# Side chains at work: a minibinder against a ParB/Sulfiredoxin domain

Let's begin with a tyrosine. It sits at the end of a helix, just ahead of a run of acidic residues, in our target, a bacterial ParB/Sulfiredoxin domain-containing protein. Facing it is a 66-residue minibinder with two helices. Every structure here, and every rise or fall in binding, is a computational prediction that no measurement has confirmed.

Here is the target: MAKKTEIKWLSEPEAHNYPAALSYLNLIYDEQTAIGYVDNLKQAKISEFKAKDIFRASNLSLLGISNTQINKNQQKIQSGDKLSPILLVRDPVNGKVIVADGYHRLCAIYTYDEDAVIPCKIV

And here is the starting binder: DEEFLRAMLENFRRLQGRIRDEMAAILERGSASAADRANLDHDFEQLRQMGQMLFDSFREYLRQQQ

Structure prediction before any mutation:
């Protein structure tokens, strides 16, 4: 049987991932609160979670209709290019986790292996 | 390519098996909690999306064989 391609990860999120997370969080929270979360994410250590567990905790659906977005991340996996860790924010009031950055990476990884272990920062 | 398709096929098989186990457990107990229903709804939607992508990807693979 062919060996499964190993997904490769950067040790830290890329710098542009934090402004992207801020833009998303500012739709949910006021600016001061969103800035606080992003500052905490910058300081957070890496934690690991399975792709299927992140989907269930976020109550997000797998995005199956945009081959362009999935194809880009699938090409990174196949070529051995490193992916940025995913940024998460706990939402205990609603009993879920918010994917502040990395949803399309999560989709591509899930379609490849639902049991894939994903490095994340979570606050 | 064929490596990705094989990975999707295996992943689809695993998800389907987990859903079957969830349904079998509910049938054995004779009841479903709110959590059971939420889990099945989520996993069923994931299976539907995986199946659609697998089907579309395999159609494209067959087209390229021509």
């Amino acid at each position: 049987m062919a060996k499964k391609t190993e997904i490769k990860w950067l040790s830290e999120p890329e710098a542009h991932n934090y402004p992207a997370a801020l833009s998303y969080l500012n739709l949910i929270y006021d600016e001061q609160t969103a800035i606080g979360y992003v500052d905490n994410l910058k300081q957070a250590k890496i934690s690991e979670f399975k792709a299927k567990d992140i989907f269930r905790a976020s109550n997000l659906s797998l995005l199956g209709i945009s081959n362009t977005q999935i194809n880009k991340n699938q090409q990174k996996i196949q070529s051995g290019d490193k992916l940025s860790p995913i940024l998460l924010v706990r939402d205990p009031v609603n009993g879920k986790v918010i994917v502040a950055d990395g949803y399309h990476r999560l989709c591509a990884i899930y379609t490849y292996d639902e049991d894939a272990v994903i490095p994340c920062k979570i606050v | 390519d064929e490596e990705f398709l094989r990975a999707m096929l295996e992943n689809f098989r695993r998800l389907q098996g987990r859903i079957r186990d969830e349904m079998a457990a509910i049938l054995e107990r004779g009841s479903a909690s709110a959590a059971d229903r939420a889990n099945l709804d989520h996993d069923f939607e994931q299976l539907r999306q995986m199946g659609q992508m697998l089907f579309d990807s395999f159609r494209e693979y067959l087209r390229q064989q021509q």

Our tyrosine is target Y112. The binder's first helix lies against it and the acidic loop, D113 to D115, while the second helix runs past target F55, R56 and the loop around L62. Each round mutates the working design, meaning the best binder so far, and is compared with it. Mutations always refer to the binder.

## 1. M8Q/L15M

With M8Q/L15M, predicted binding is weaker. Both positions are on the first helix, where M8 grazes target T111 and L15 brushes target Y110 and E114. The variant cannot be placed reliably, so its contacts offer no explanation, and we keep the starting sequence.

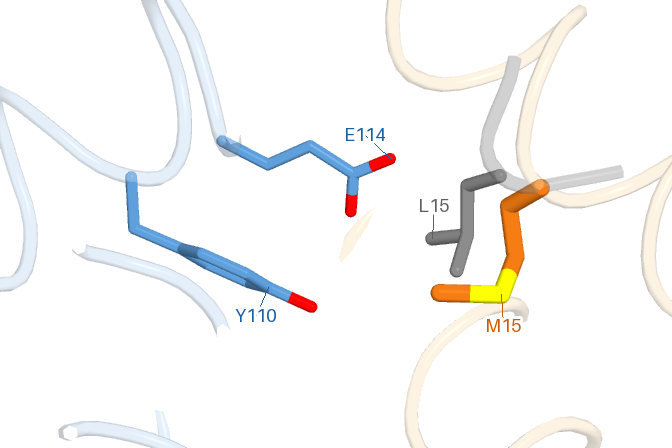
L15M beside target Y110 and E114, with the old side chain in gray, the new one in orange and target residues in blue. Here and below, any dashes link polar atoms that lie close in one sampled model; the text goes by what most predictions agree on, which may be fewer bonds.

## 2. L15S/M50L

L15S/M50L comes out ahead in the prediction. Where leucine only skimmed the target, S15 hydrogen bonds to target E114. On the second helix, M50 rested against target T111, and L50 reaches L62 and Y110 as well.

Both changes make chemical sense: a small hydroxyl suits a neighboring carboxylate, and a branched hydrocarbon suits a largely nonpolar patch. Since they arrive together, we cannot divide the credit. Both enter the working design.

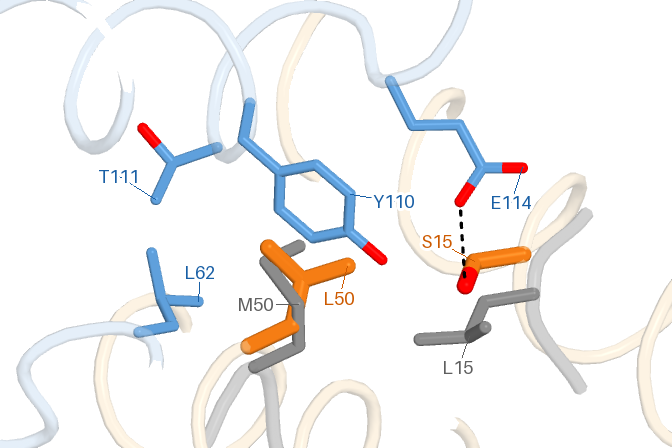
M50L and L15S with target L62, Y110, T111 and E114.

## 3. D36E/D56E

Predicted affinity is higher with D36E/D56E. Each mutation lengthens a second-helix side chain by one carbon and preserves its charge. Position 36 has no lasting target contact before or after, whereas position 56, previously free, now lies against target I65. The extra reach may be what helps, though neither mutation is tested alone. We carry both forward.

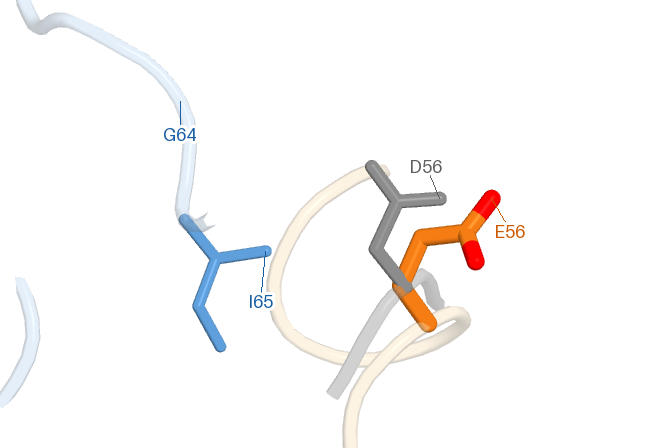
D56E near target G64 and I65.

## 4. S15Y/R18K

S15Y/R18K underperforms badly in silico. In the working design, S15 and R18 both engage target E114, through a hydrogen bond and a salt bridge respectively. The variant has no dependable bound structure. Tyrosine may crowd this spot, and lysine, though still positive, may miss the geometry of arginine's broad, flat tip. Neither is kept.

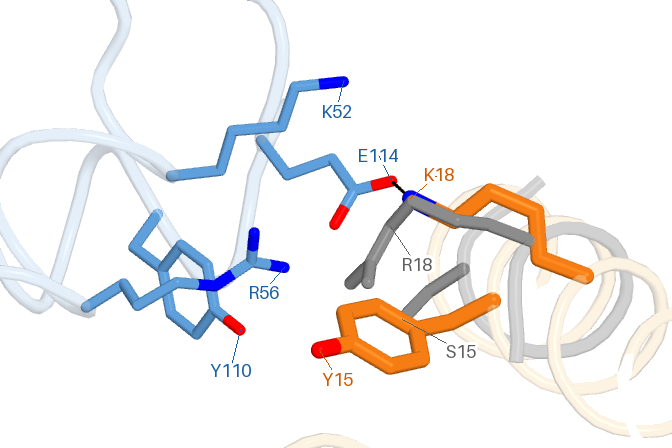
R18K and S15Y with target K52, R56, Y110 and E114.

## 5. S57A

S57A leaves predicted binding about the same. This serine, late in the second helix, makes only glancing contact with target I65, and alanine makes none that persists. The hydroxyl seems to contribute little at this stage. The working design retains S57.

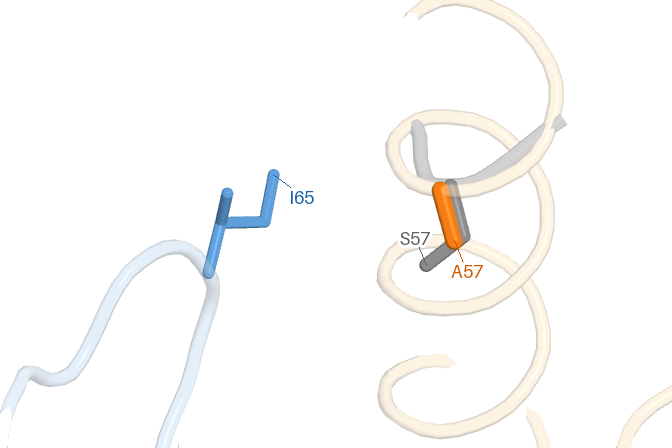
S57A next to target I65.

## 6. D1P/N11M

D1P/N11M comes out far behind in the prediction. D1, at the binder's tip, hardly reaches target Q78. But consider N11 on the first helix: it hydrogen bonds to the backbone of target Y110, T111 and E114 while nestling against Y112 and D113.

Asparagine's amide can both donate and accept hydrogen bonds, which methionine cannot reproduce. That loss is the likelier cause, although the variant's placement is uncertain and proline may contribute. We drop both.

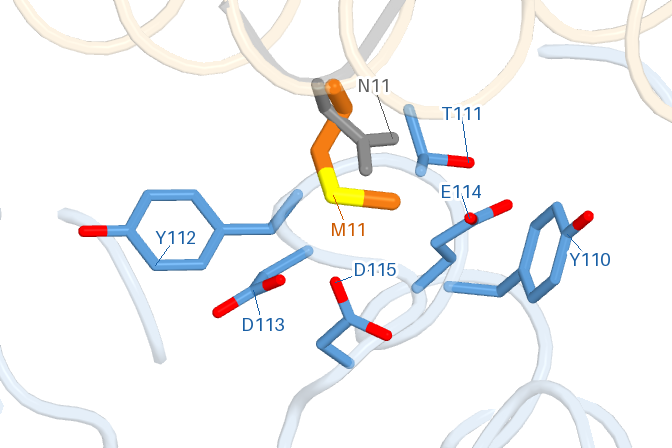
N11M, with the variant overlaid on the earlier design's pose, beside target Y110 through D115.

## 7. D1L/Q46M

The prediction for D1L/Q46M is roughly a tie. L1 gives up the faint touch on target Q78. In the second helix, Q46 hydrogen bonds to the backbone of target L62 and leans on L62 and Y110. Methionine loses that bond but extends the packing to target F55 and S61.

Nearby, binder H42 and Q49 gain hydrogen bonds to the target backbone, while farther off binder E3 loses one to target T5. Gains and losses may simply cancel, and the working design stands.

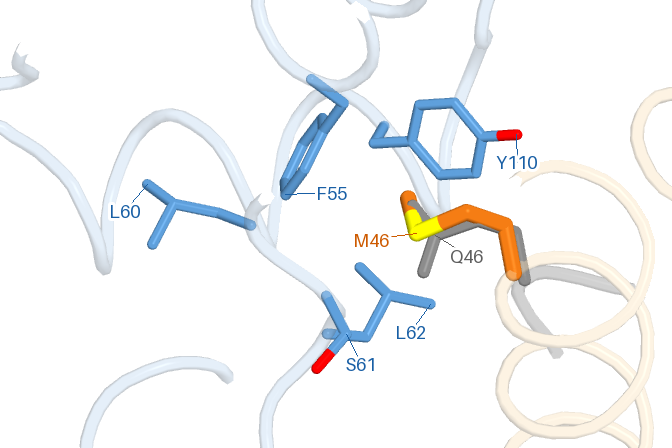
Q46M among target F55, L60, S61, L62 and Y110.

## 8. D43P

Predicted binding is much weaker with D43P. Aspartate here forms a salt bridge with target R56. Proline removes the charge and, lacking a backbone NH, tends to disrupt a helix. No trustworthy complex emerges, so we cannot say which effect matters more. D43 stays.

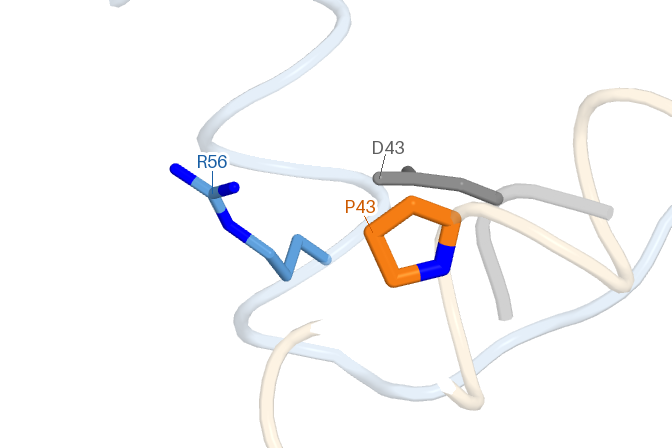
D43P opposite target R56.

## 9. L40A

L40A underperforms in silico. Neither side chain holds a contact with the target, so direct interactions do not explain this. Farther along the second helix, Q46 loses its hydrogen bond to the backbone of target L62, Q49 gains one, and M53 leaves target G64. Perhaps leucine supports the binder's own fold, and so the seating of this helix. We keep L40.

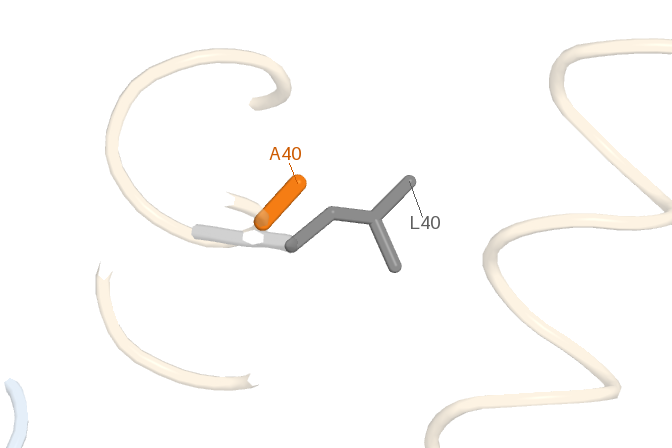
L40A, with no target residue near enough to be drawn.

## 10. D1Q/R18S

With D1Q/R18S, predicted affinity is far lower. Glutamine grazes target Q78 just as aspartate did, but serine at 18 has no stable partner, and the salt bridge to target E114 is gone. Binder H42 and M53 also lose packing against target F55 and G64 respectively, though binder Q49 gains contacts.

R18 sits near the positive target residues K52 and R56, so you might expect some relief from removing it. The result suggests that its salt bridge outweighs that repulsion. Neither mutation goes forward.

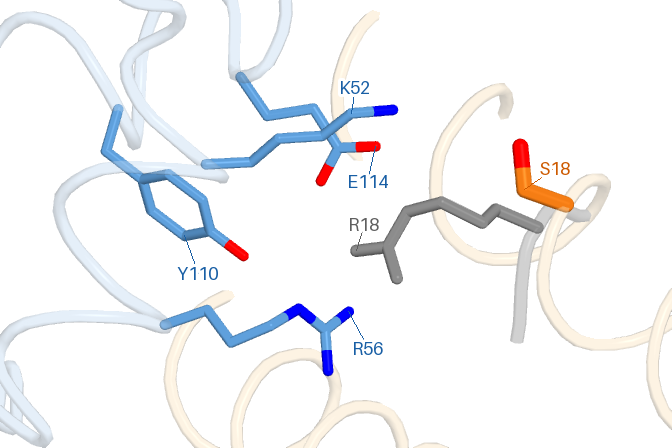
R18S with target K52, R56, Y110 and E114.

## 11. A7V/S57V

A7V/S57V comes out behind in the prediction. Valine at 7 rests on target Y112, as alanine did, and valine at 57 loses the slight contact with target I65. Binder E3 trades a hydrogen bond to target T5 for one to the K3 backbone, and binder L50 slips off target Y110.

The extra bulk may nudge the binder, or valine's modest helix propensity may cost something at either position. The working design is unchanged.

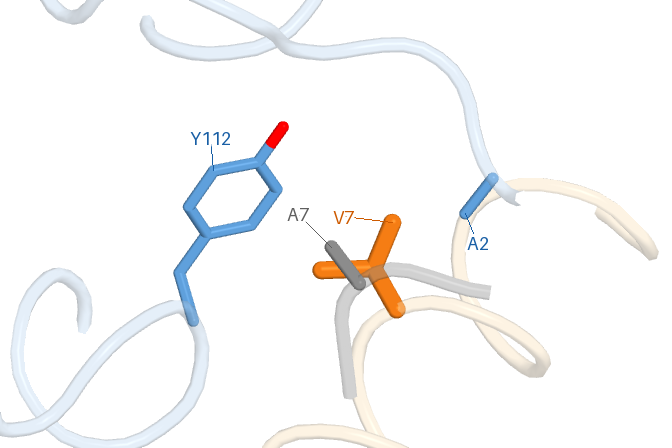
A7V beside target A2 and Y112.

## 12. N11G/S57I

For N11G/S57I, predicted binding is far weaker. Glycine has no side chain to replace N11's bonds to the target backbone, and it tends to loosen helices. Isoleucine replaces a serine that scarcely met target I65. With no reliable bound arrangement, suspicion falls mainly on position 11, but S57I cannot be cleared. We discard the pair.

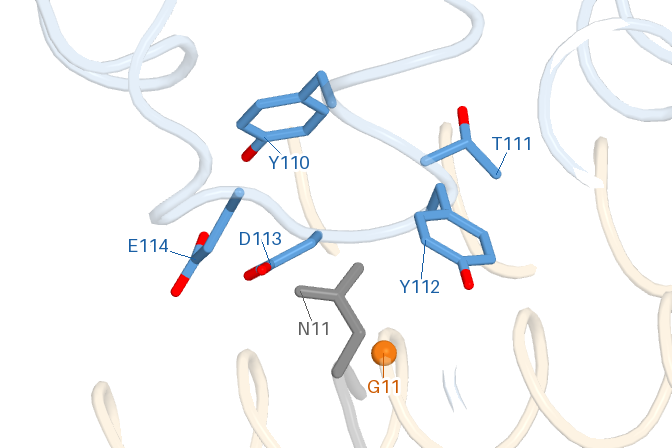
N11G alongside target Y110 through E114.

## 13. S15R/H42I

S15R/H42I underperforms by a wide margin in silico. R15 looks productive, with a salt bridge to target E114 and a hydrogen bond to Y110, yet it also brings positive charge close to target R56. On the second helix, H42 lay against target F55 and R56, whereas isoleucine only just reaches R56. Binder Q46 also loses its bond to the target L62 backbone and its packing on Y110.

Those costs plausibly outweigh the gains, which include a salt bridge from binder R18 to target D115. New salt bridges alone are a poor guide to a design's merit. We retain S15 and H42.

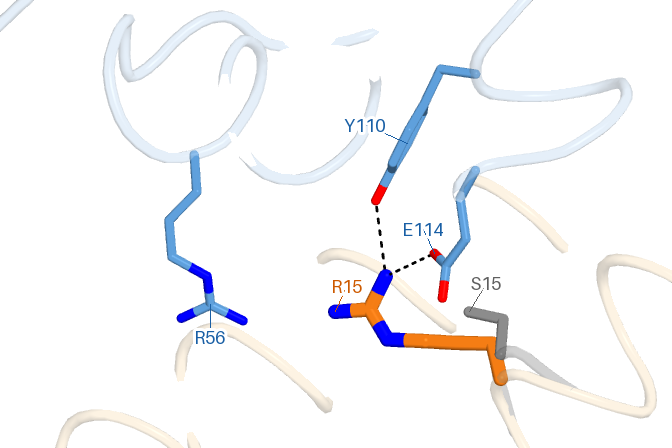
S15R with target R56, Y110 and E114.

## 14. Q52R

Q52R comes out far ahead in the prediction. Glutamine at this second-helix position had no consistent partner, while the longer arginine hydrogen bonds to the backbone of target I65. Its neighbors adjust too: binder Q49 meets target L63, and binder M53 leaves target G64 to settle against N67, bonding to it through its own backbone.

Arginine is a good donor for backbone carbonyls, and it probably helps fasten this loop against the helix. Here a single mutation earns the credit, and R52 joins the working design.

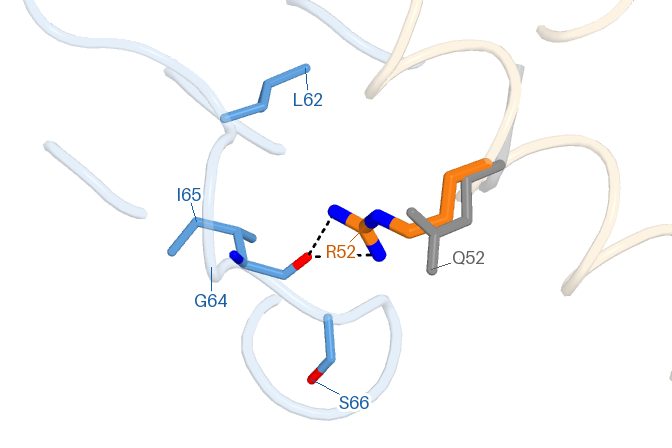
Q52R near target L62, G64, I65 and S66.

## 15. F4R/N11H

Predicted affinity is much lower for F4R/N11H. On the first helix, F4 fits against target Q74, I77, Q78 and Y112, and arginine would put a charge where that ring sat. Histidine at 11 can form hydrogen bonds, but its ring may not match the backbone geometry that asparagine serves. The variant finds no convincing position on the target, and either mutation could be responsible. Both are set aside.

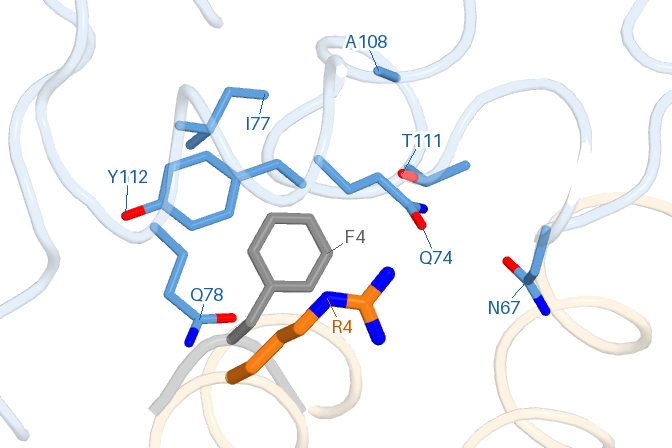
F4R, with the variant overlaid on the earlier design's pose, among target residues including Q74, I77, Q78 and Y112.

## 16. A7L/S15E

A7L/S15E lands far behind in the prediction. A7 is tucked against target K4 and Y112, where leucine may not fit. Glutamate at 15 would replace a hydrogen bond to target E114 with a like charge. Both explanations are inferences, since the modelled complex is too uncertain to inspect. We keep the working design.

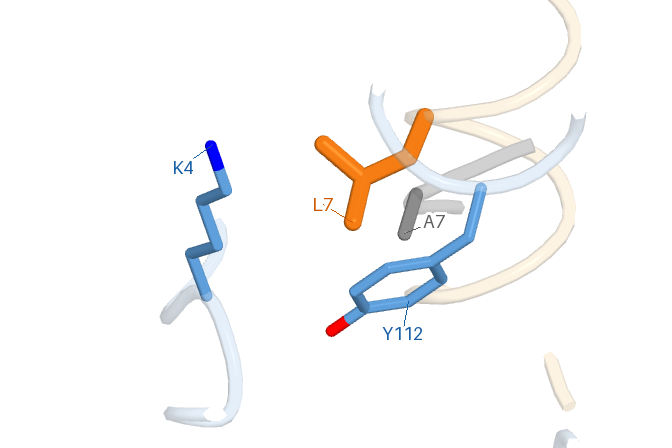
A7L beside target K4 and Y112.

## What this target wants

The best design overall is the one from round 14. It carries L15S/D36E/M50L/Q52R/D56E, has a confidently modelled interface, and far outperforms the start in silico.

Its sequence is: DEEFLRAMLENFRRSQGRIRDEMAAILERGSASAAERANLDHDFEQLRQLGRMLFESFREYLRQQQ

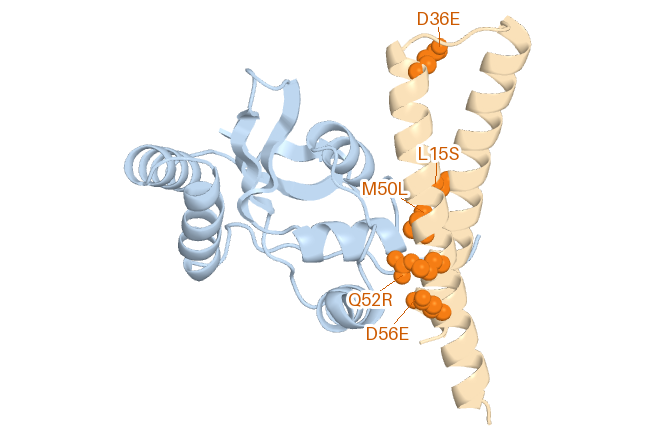
The whole final complex, with the target in pale blue, the binder in pale orange and side chains that differ from the start as orange spheres.

On the binder's first helix, the predictions favor an aromatic F4 and a small A7 against the tyrosine we began with. They favor the amide of N11 for the target backbone, and a small, polar S15 with a long, positive R18 for target E114. Support for these choices comes from contacts and paired mutations, so individual contributions remain uncertain.

On the second helix, they favor H42 against target F55 and R56, an acidic D43 opposite R56, and a nonpolar L50 at target L62, Y110 and T111, with binder M53 packing alongside. Arginine at 52, reaching the target's loop backbone, has the clearest individual support. Position 46 appears to accept glutamine or methionine. Leucine is preferred to alanine at 40, and the glutamates at 36 and 56 are favored as a pair, although none of these three has a steady target contact in the final complex.

The predictions argue against proline at 43, added bulk at 7, charge at 4, large or acidic side chains at 15, and replacing N11 or R18. What they favor throughout is close nonpolar packing, flanked by polar groups of suitable length to meet the target's charges and exposed backbone.